The binder covers a patch on the DUF2284 domain-containing protein from Intestinimonas timonensis. One side is a helix bearing leucines and basic residues, and around it lie loops that offer a tryptophan, a valine and several polar groups.

The target sequence: MPYSVEALEQEVSVSRYLKECVDVEQFLGYCQACENYGKRWPCPPYAFQPRQLWKQYKRLHLFARILCPSSDETLTGLLKGMRAEKEKLMTELLVLERRKPGDLALSAGSCALCGDDCTRPHGARCRHPEKMRQSIEALGGDVEKTMELYFHRPIVWVKNGEVPSYLTLVGGLLLK

The starting design, an 80-residue helical minibinder: GNFSDEFNKILDEVDDDKELVKLLTEMLKKHLKSEEAVKEFEKLVEKEGEKLSIEKAVRAFFKVVGQYDEEIFRMLQRKL

Predicted complex (target, then binder):
Amino acid sequence: MPYSVEALEQEVSVSRYLKECVDVEQFLGYCQACENYGKRWPCPPYAFQPRQLWKQYKRLHLFARILCPSSDETLTGLLKGMRAEKEKLMTELLVLERRKPGDLALSAGSCALCGDDCTRPHGARCRHPEKMRQSIEALGGDVEKTMELYFHRPIVWVKNGEVPSYLTLVGGLLLK
Amino acid sequence: GNFSDEFNKILDEVDDDKELVKLLTEMLKKHLKSEEAVKEFEKLVEKEGEKLSIEKAVRAFFKVVGQYDEEIFRMLQRKL
């Protein structure tokens, strides 16, 4: 097996998460430096205030996936695996969202539904509103703090082109 | 497209190490706009010689991006 996946979950109140892990202005700054800013529907800027979106919900159910490469795994293979695991997690979150009306899934990464053909630069509506979701980070959530405070698993970054000890995905489900 | 989507497309579609190096070099020129980054990437690839592989090219690319543009490097890792 090229890598193993450890699945972790925690549930926290939105009021606590807002206090401990959300900094909308800081993460908007990171998004403004991103090539997708204003060019993909789930990315800022938004017609709504992210803190007001958070406040519509009472609880946040966090879903983390820790990908641990085997000793023989390559960086290339691990990166491809990470994309596959993101897609799996997003599918699972959308299933959970559909089971309870009013819940909202938060993706574990950037939207790849339309690639370079996103409708946002042309002012048309998203082609896949049933699948398009914002990420925790796009709404100002600090996933590094999230992993430290609630899971005690620091995020590891790729360094010097070397295969990291593990990679981390974080998605969520907002609950009424 | 954006940097991470372009990288992922190249990684999925290219199965030749020399073509990969060409496309990754073009990415560095387009996005980092640094002759030093391009020269360093070419140096790392040339050092491999006949031992070059897709994996070694990708590792060299991540090393150079991390060395020359921390913001693009973190974006690449967050968006993959």
């Amino acid at each position: 097996m090229p890598y193993s996946v450890e699945a972790l979950e925690q549930e926290v109140s939105v009021s606590r998460y807002l206090k401990e892990c959300v900094d909308v202005e800081q993460f908007l700054g990171y998004c403004q430096a991103c090539e997708n800013y204003g060019k993909r529907w789930p990315c800022p800027p938004y017609a709504f205030q992210p803190r007001q979106l958070w406040k519509q919900y009472k609880r946040l159910h966090l879903f983390a996936r820790i990908l641990c490469p085997s000793s023989d795994e390559t960086l290339t293979g691990l990166l491809k695996g990470m994309r596959a695991e993101k897609e799996k997690l997003m599918t699972e979150l959308l299933v959970l969202e559909r089971r309870k009306p009013g819940d909202l899934a938060l993706s574990a990464g950037s939207c790849a539904l339309c690639g370079d053909d996103c409708t946002r630069p042309h002012g048309a509506r998203c082609r896949h509103p049933e699948k398009m979701r914002q990420s925790i980070e796009a709404l100002g959530g600090d996933v590094e703090k999230t992993m430290e405070l609630y899971f005690h698993r620091p995020i590891v970054w790729v360094k010097n082109g070397e295969v990291p000890s593990y990679l981390t995905l974080v998605g969520g489900l907002l609950l009424k | 497209g954006n940097f991470s989507d372009e990288f992922n497309k190249i990684l999925d579609e290219v199965d030749d190490d020399k073509e990969l190096v060409k496309l990754l070099t073009e990415m560095l020129k387009k996005h980092l706009k640094s002759e030093e980054a391009v020269k360093e990437f070419e140096k790392l690839v040339e050092k491999e010689g006949e031992k070059l592989s897709i994996e070694k090219a990708v590792r060299a690319f991540f090393k150079v991006v991390g060395q020359y543009d921390e913001e693009i490097f973190r974006m690449l890792q967050r968006k993959l």

Every structure and outcome here is computed by a prediction model, and none is measured. Each candidate makes three edits to the parent, the best design so far. Edited residues always belong to the binder, and the partners they touch belong to the target.

Q: Glu55 hydrogen-bonds to target Leu75 and Thr76, Phe73 touches Val158, and Leu80 meets Leu79 and Lys86. What do Glu55→Gln, Phe73→Trp and Leu80→Arg do?

A: Computed binding goes down sharply. The model cannot place the binder reliably, so there are no contacts to explain the loss.

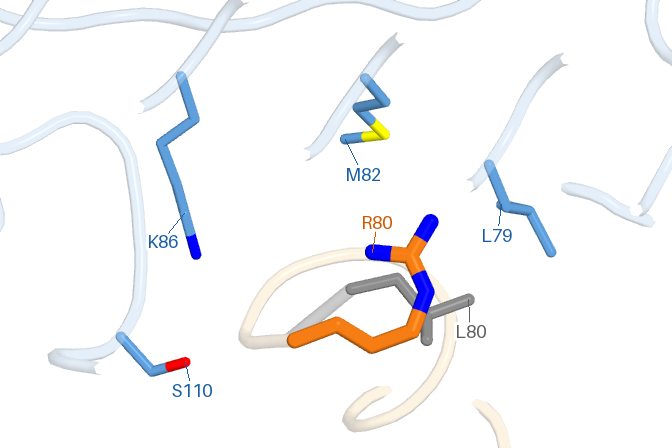
Leu80→Arg near target Leu79, Met82 and Lys86, with the old side chain gray, the new one orange and target residues blue. Only one of the repeated predictions is pictured each time, with dashes for its possible hydrogen bonds; a bond that most other predictions lack is treated as absent in the text.

Q: What about Glu55→Ala, Lys63→Arg and Gln77→Leu? Lys63 rests on target Asn160, while Gln77 lies against Trp157 and hydrogen-bonds to the Val158 backbone.

A: This candidate is expected to be a much weaker binder. Ala55 touches target Glu73, Arg63 meets Gly161, and Leu77 reaches Trp157, Pro164 and Leu167. This packing probably cannot replace the hydrogen bonds lost at positions 55 and 77.

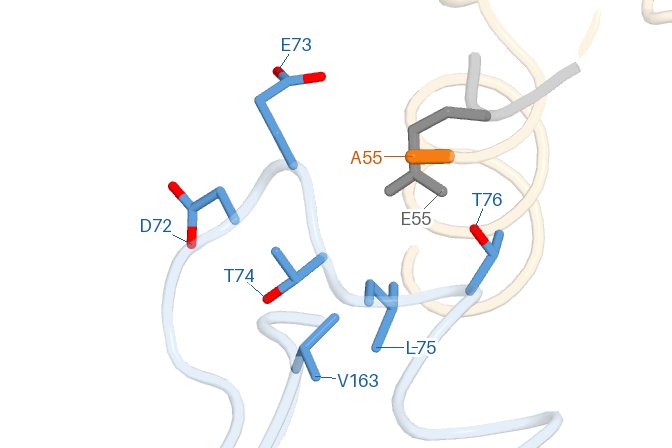
Glu55→Ala beside target Glu73, Thr74, Leu75 and Thr76.

Q: Gly1 grazes target Glu35, and Asp12 forms a salt bridge with Arg83. How do Gly1→Tyr, Asp12→Glu and Glu55→Asn fare?

A: The design is far less likely to bind, by the model, and finds no dependable position. Replacing Glu55 is the common thread so far.

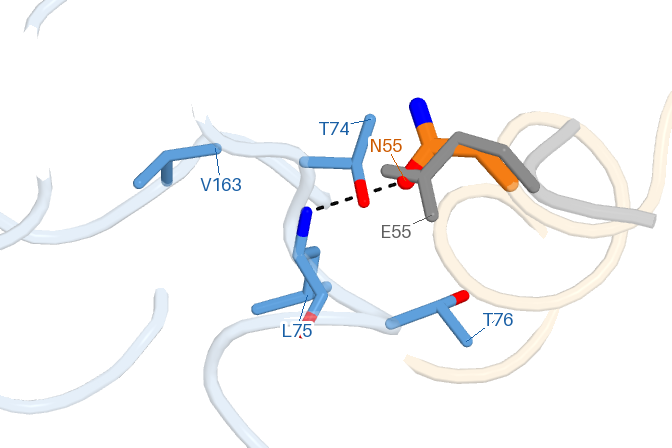
Glu55→Asn near target Thr74, Leu75 and Thr76.

Q: What follows from Lys22→Arg, Met75→Gln and Lys79→Asn? Lys22 has no steady partner, Met75 lies against target Cys34 and Glu35, and Lys79 meets Ser110.

A: The modelled interface improves, and this becomes the parent. Gln75 hydrogen-bonds to the target's Ala33 backbone, Asn79 keeps a backbone bond to Ser110, and Arg22 stays out of contact. The added bond may explain the gain, though no edit is tested alone.

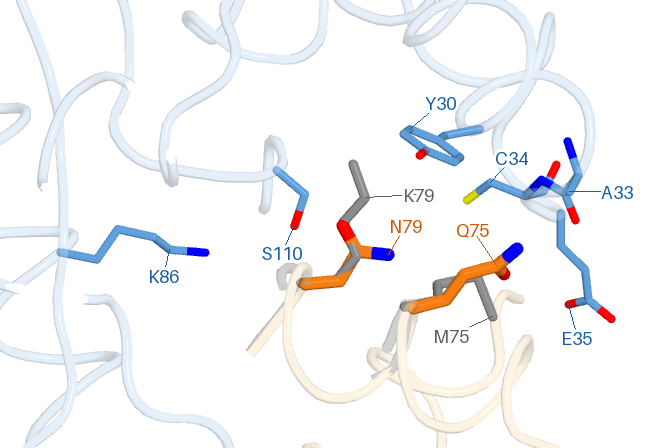
Met75→Gln and Lys79→Asn with target Ala33, Cys34 and Ser110.

Q: Ile54 brushes target Thr76, which Glu55 and Val58 also contact. What happens with Ile54→Val, Glu55→Pro and Val58→Phe?

A: Computed binding goes down steeply. Val54 loses contact, Phe58 stays on Thr76, and Pro55 only touches Thr74. Proline cannot supply glutamate's side-chain hydrogen bonds, a likely cause.

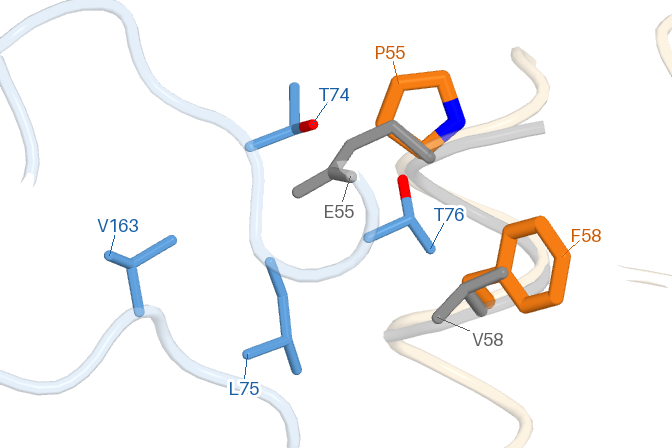
Glu55→Pro and Val58→Phe beside target Thr74, Leu75 and Thr76.

Q: Arg59 touches target Leu75 and Gly161, Phe73 meets Val158, and Arg78 pairs with Glu137. What comes of Arg59→His, Phe73→Leu and Arg78→Leu?

A: A weaker binder is expected. His59 bonds to the Gly161 backbone but leaves Leu75, and Leu73 scarcely reaches Val158. Leu78 settles against Val143 and Trp157, which may not repay the lost salt bridge.

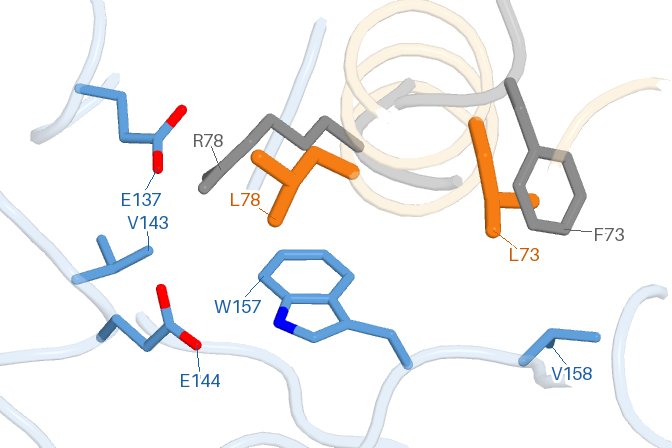
Arg78→Leu and Phe73→Leu near target Glu137, Val143, Trp157 and Val158.

Q: And Asp12→Ala, Phe62→Leu and Gln77→Glu? Asp12 pairs with target Arg83, Phe62 sits among Leu75, Leu79 and Val158, and Gln77 bonds to Val158.

A: The modelled interface deteriorates. Glu77 keeps its hydrogen bond, but Ala12 loses the salt bridge and Leu62 only skims the two leucines. The smaller side chain probably underfills this hydrophobic patch.

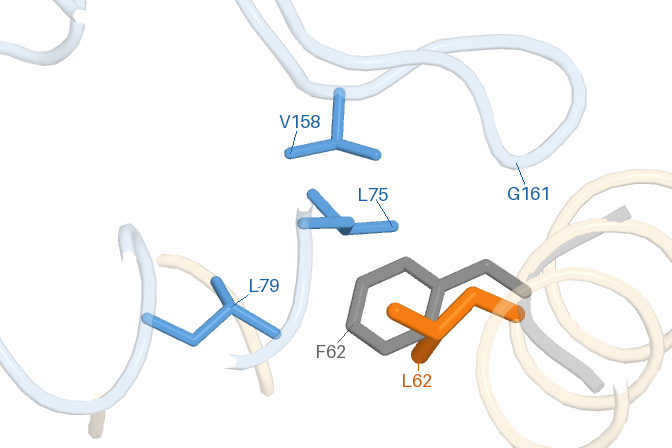
Phe62→Leu among target Leu75, Leu79 and Val158.

Q: Phe3 grazes target Glu35, Asn8 hydrogen-bonds to Arg83, and Phe73 touches Val158. What do Phe3→Leu, Asn8→Phe and Phe73→Asn bring?

A: Computed binding goes up, and all three edits carry into the new parent. Phe8 lies against target Leu79 and Arg83, while Leu3 and Asn73 have no steady partners. The new ring plausibly helps by extending hydrophobic coverage of the target helix, though its effect is not isolated.

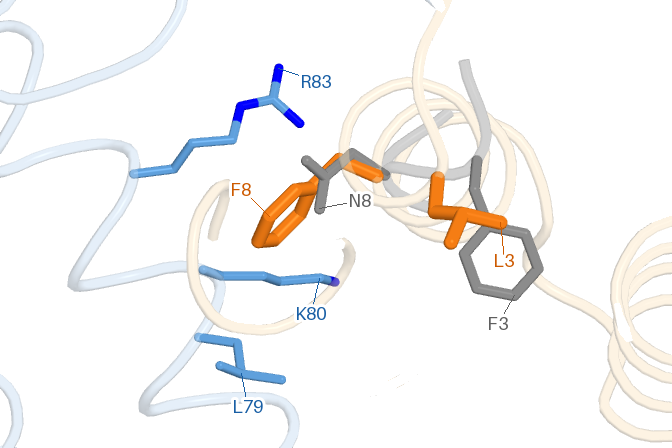
Asn8→Phe and Phe3→Leu with target Leu79, Lys80 and Arg83.

Q: Asp5 now bonds to target Asn36, Arg78 meets Tyr30 and Glu137, and Leu80 contacts Leu79, Met82 and Lys86. How do Asp5→Ser, Arg78→Glu and Leu80→Phe compare?

A: By the model, this candidate is less likely to bind. The binder shifts, Phe80 lands on Glu137 and Trp157, and Ser5 and Glu78 make only glancing contacts. Reversing the charge opposite Glu137 may drive the move.

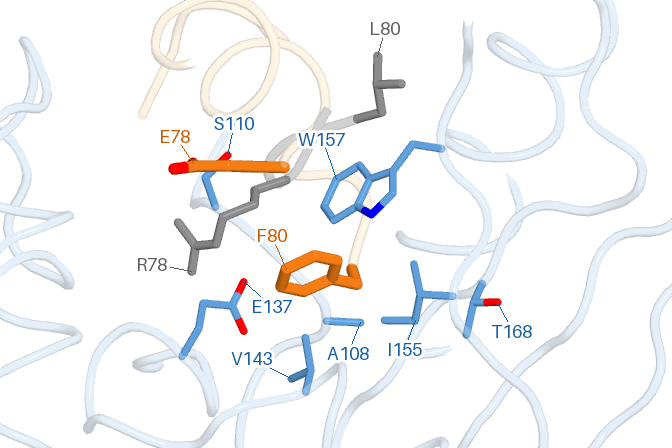
Leu80→Phe and Arg78→Glu near target Glu137 and Trp157, with the old binder laid onto the new pose.

Q: Leu23, Met27 and Ile72 have no steady target partners. What is the effect of Leu23→Lys, Met27→Leu and Ile72→Lys?

A: Computed binding holds about level, so the parent stays. Lys72 gains a salt bridge with target Glu35, but such pairs often add little when water competes for both charges.

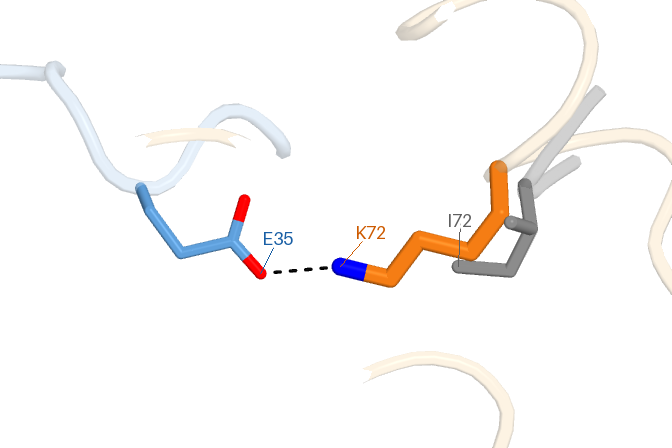
Ile72→Lys beside target Glu35.

Q: What about Leu11→Ile, Ser53→Thr and Leu76→Phe? Only Leu11 steadily touches the target, at Thr76 and Lys80.

A: The modelled interface is about as good as before, and the edits are dropped. Ile11 keeps contact with Lys80 and the other two stay clear, suggesting that a similar hydrophobic residue is tolerated at position 11.

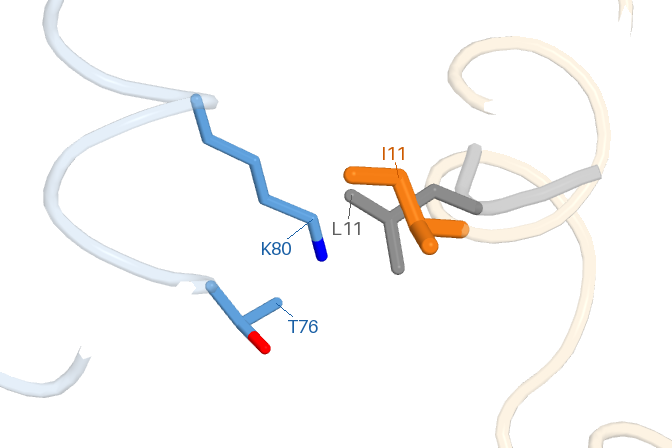
Leu11→Ile near target Thr76 and Lys80.

Q: How do Thr25→Ala, Lys29→Leu and Leu44→Ile fare, at positions without lasting target contact?

A: The candidate is about as likely to bind, by the model, and the parent remains. The new residues also stay off the interface, presumably why little changes.

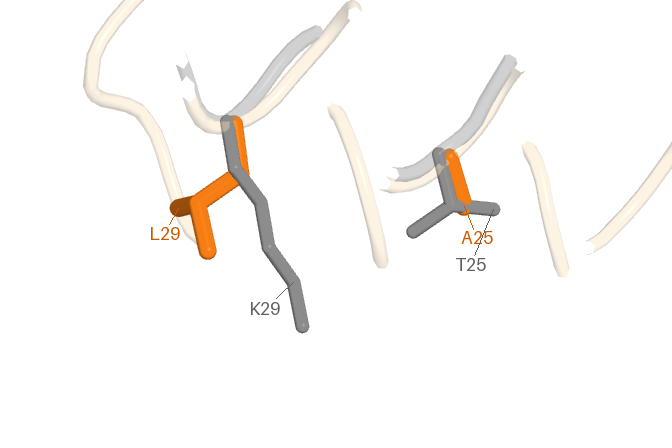
Thr25→Ala and Lys29→Leu, with no target residue close enough to draw.

Q: Glu55 bonds to target Leu75 and Thr76, Gln75 bonds to Ala33, and binder Leu76 has no partner. What do Glu55→Asp, Gln75→Asn and Leu76→Phe do?

A: Computed binding is essentially unchanged, and the parent is kept. Asp55 preserves glutamate's hydrogen bonds, suggesting that the carboxylate matters more than its reach. Asn75 loses the Ala33 bond, so that bond alone may not explain the earlier gain.

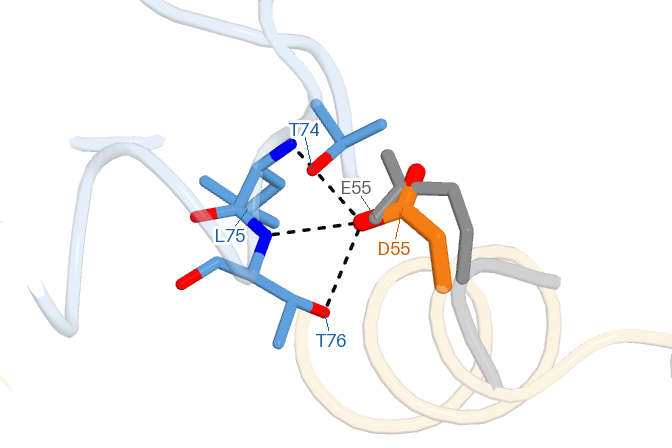
Glu55→Asp beside target Thr74, Leu75 and Thr76.

Q: Leu11, Glu55 and Leu80 all contact the target helix between Leu75 and Lys86. What follows from Leu11→His, Glu55→Leu and Leu80→His?

A: A far weaker binder is expected, with no reliable placement. Losing the carboxylate fits the earlier pattern, although two hydrophobic contact residues go with it.

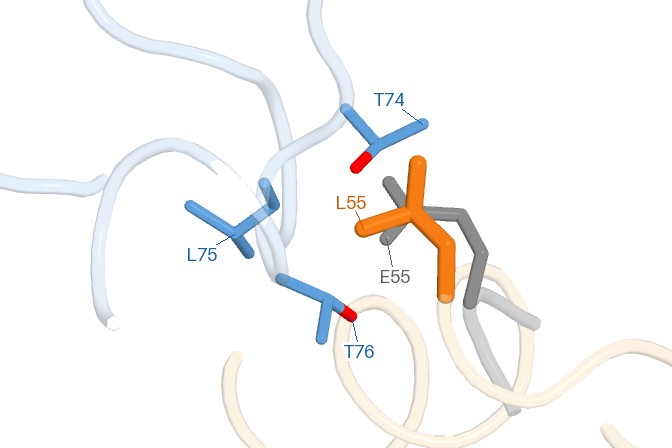
Glu55→Leu near target Thr74, Leu75 and Thr76, with the candidate laid onto the parent's pose.

Q: Asp5 bonds to target Asn36, Arg59 spans Leu75 and Gly161, and Asn79 brushes Ser110. How do Asp5→Tyr, Arg59→Ser and Asn79→His turn out?

A: Computed binding goes down. Tyr5 reaches Gly115 and Asp116, and His79 meets Cys34 and Ser110. Ser59 keeps the Gly161 hydrogen bond without arginine's packing. That loss may contribute, as may contacts lost by binder Gly1 and Asn2.

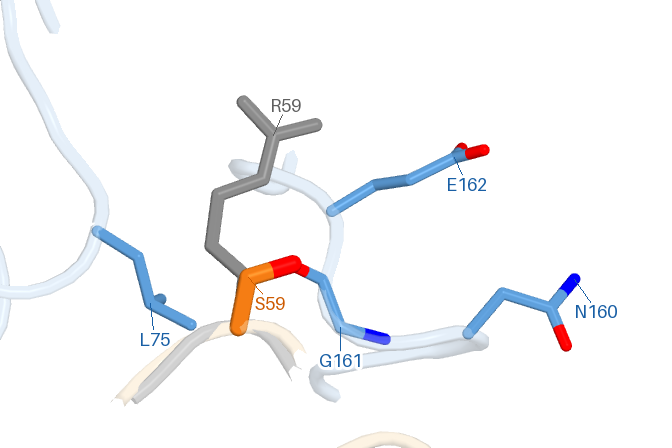
Arg59→Ser near target Leu75 and Gly161.

Q: What of Gly1→Phe, Glu55→Arg and Arg59→His? The Gly1 backbone bonds to target Asp116, while Glu55 and Arg59 both contact Leu75.

A: The model finds this design much less likely to bind and cannot settle on its position. A positive charge probably suits the Glu55 site poorly, though the other edits may share the blame.

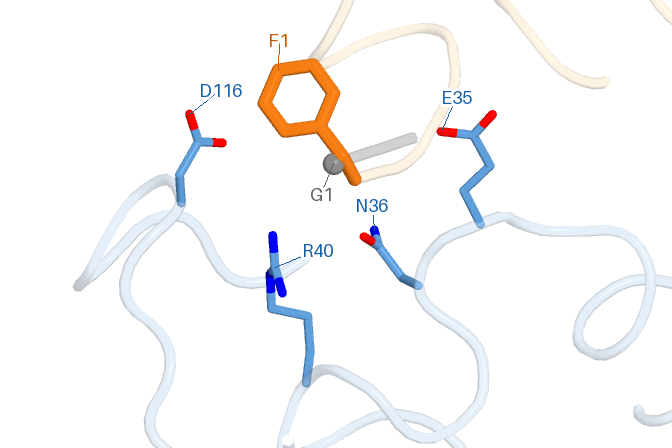
Gly1→Phe near target Glu35, Asn36, Arg40 and Asp116.

Q: Leu11 touches target Thr76 and Lys80, Arg59 spans Leu75 and Gly161, and Arg74 rests on Tyr30. What happens with Leu11→Lys, Arg59→Ile and Arg74→Lys?

A: The modelled interface deteriorates badly. Lys11 retains only Thr76, Ile59 only touches Gly161, and Lys74 loses Tyr30. Thinner packing and a positive charge near target Lys80 are plausible causes.

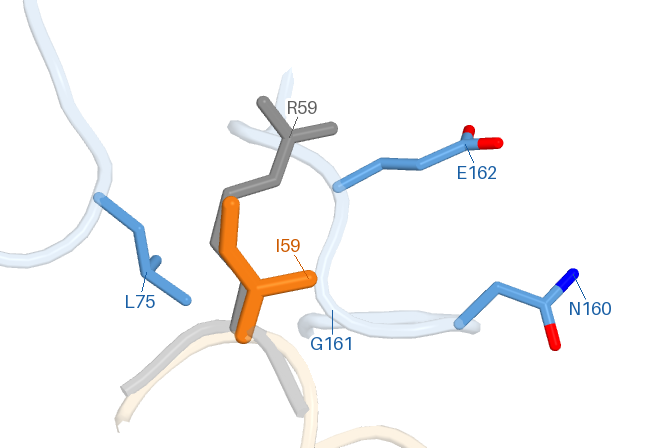
Arg59→Ile beside target Leu75 and Gly161.

Q: Gly1 bonds to target Asp116, Gln77 bonds to Val158, and Asn79 grazes Ser110. What do Gly1→Thr, Gln77→Phe and Asn79→His yield?

A: The candidate is expected to be a weaker binder. Phe77 adds packing against Leu79 and Met82, and His79 finds partners including Ala108 and Val170. However, the hydrogen bonds to target Asp116, Val158 and Ala33 disappear, and the new contacts apparently fail to compensate.

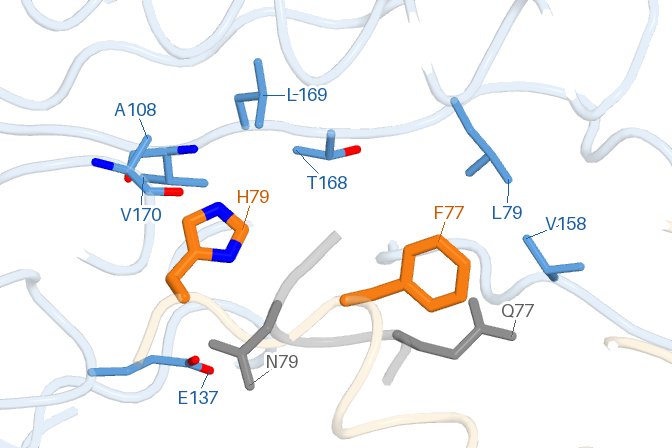
Asn79→His and Gln77→Phe near target Leu79, Ala108, Val158 and Val170, with the old binder laid onto the new pose.

The best design carries Lys22→Arg, Met75→Gln and Lys79→Asn, together with Phe3→Leu, Asn8→Phe and Phe73→Asn. It is expected to be a much stronger binder than the start, and its interface is predicted with confidence.

Its sequence: GNLSDEFFKILDEVDDDKELVRLLTEMLKKHLKSEEAVKEFEKLVEKEGEKLSIEKAVRAFFKVVGQYDEEINRQLQRNL

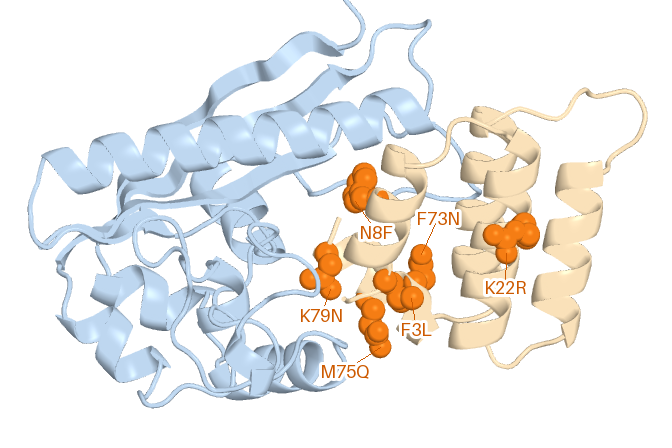
The final complex, with the target pale blue, the binder pale orange and side chains that differ from the start as orange spheres.

The predictions most clearly favor an acidic side chain, glutamate or aspartate, at binder position 55. Target Leu75 and Thr76 appear to begin a helix, where exposed backbone NH groups welcome a negative charge. Every candidate without that carboxylate fares far worse, even with a similarly shaped amide, although each also carries other edits.

Along that helix, they favor hydrophobic coverage from the binder: aromatic rings at 7, 8 and 62 around target Leu79, leucine or isoleucine at 11, and leucine at 80. Around this core, they favor long polar side chains that both pack and bond, with Arg59 spanning target Leu75 and Gly161, Gln77 holding the Val158 backbone, and Arg78 pairing with Glu137.

The modelled results argue against shortening binder Arg59 or Phe62, putting lysine at 11, removing the positive charge at 78, or trading Gln77's hydrogen bond for hydrophobic bulk.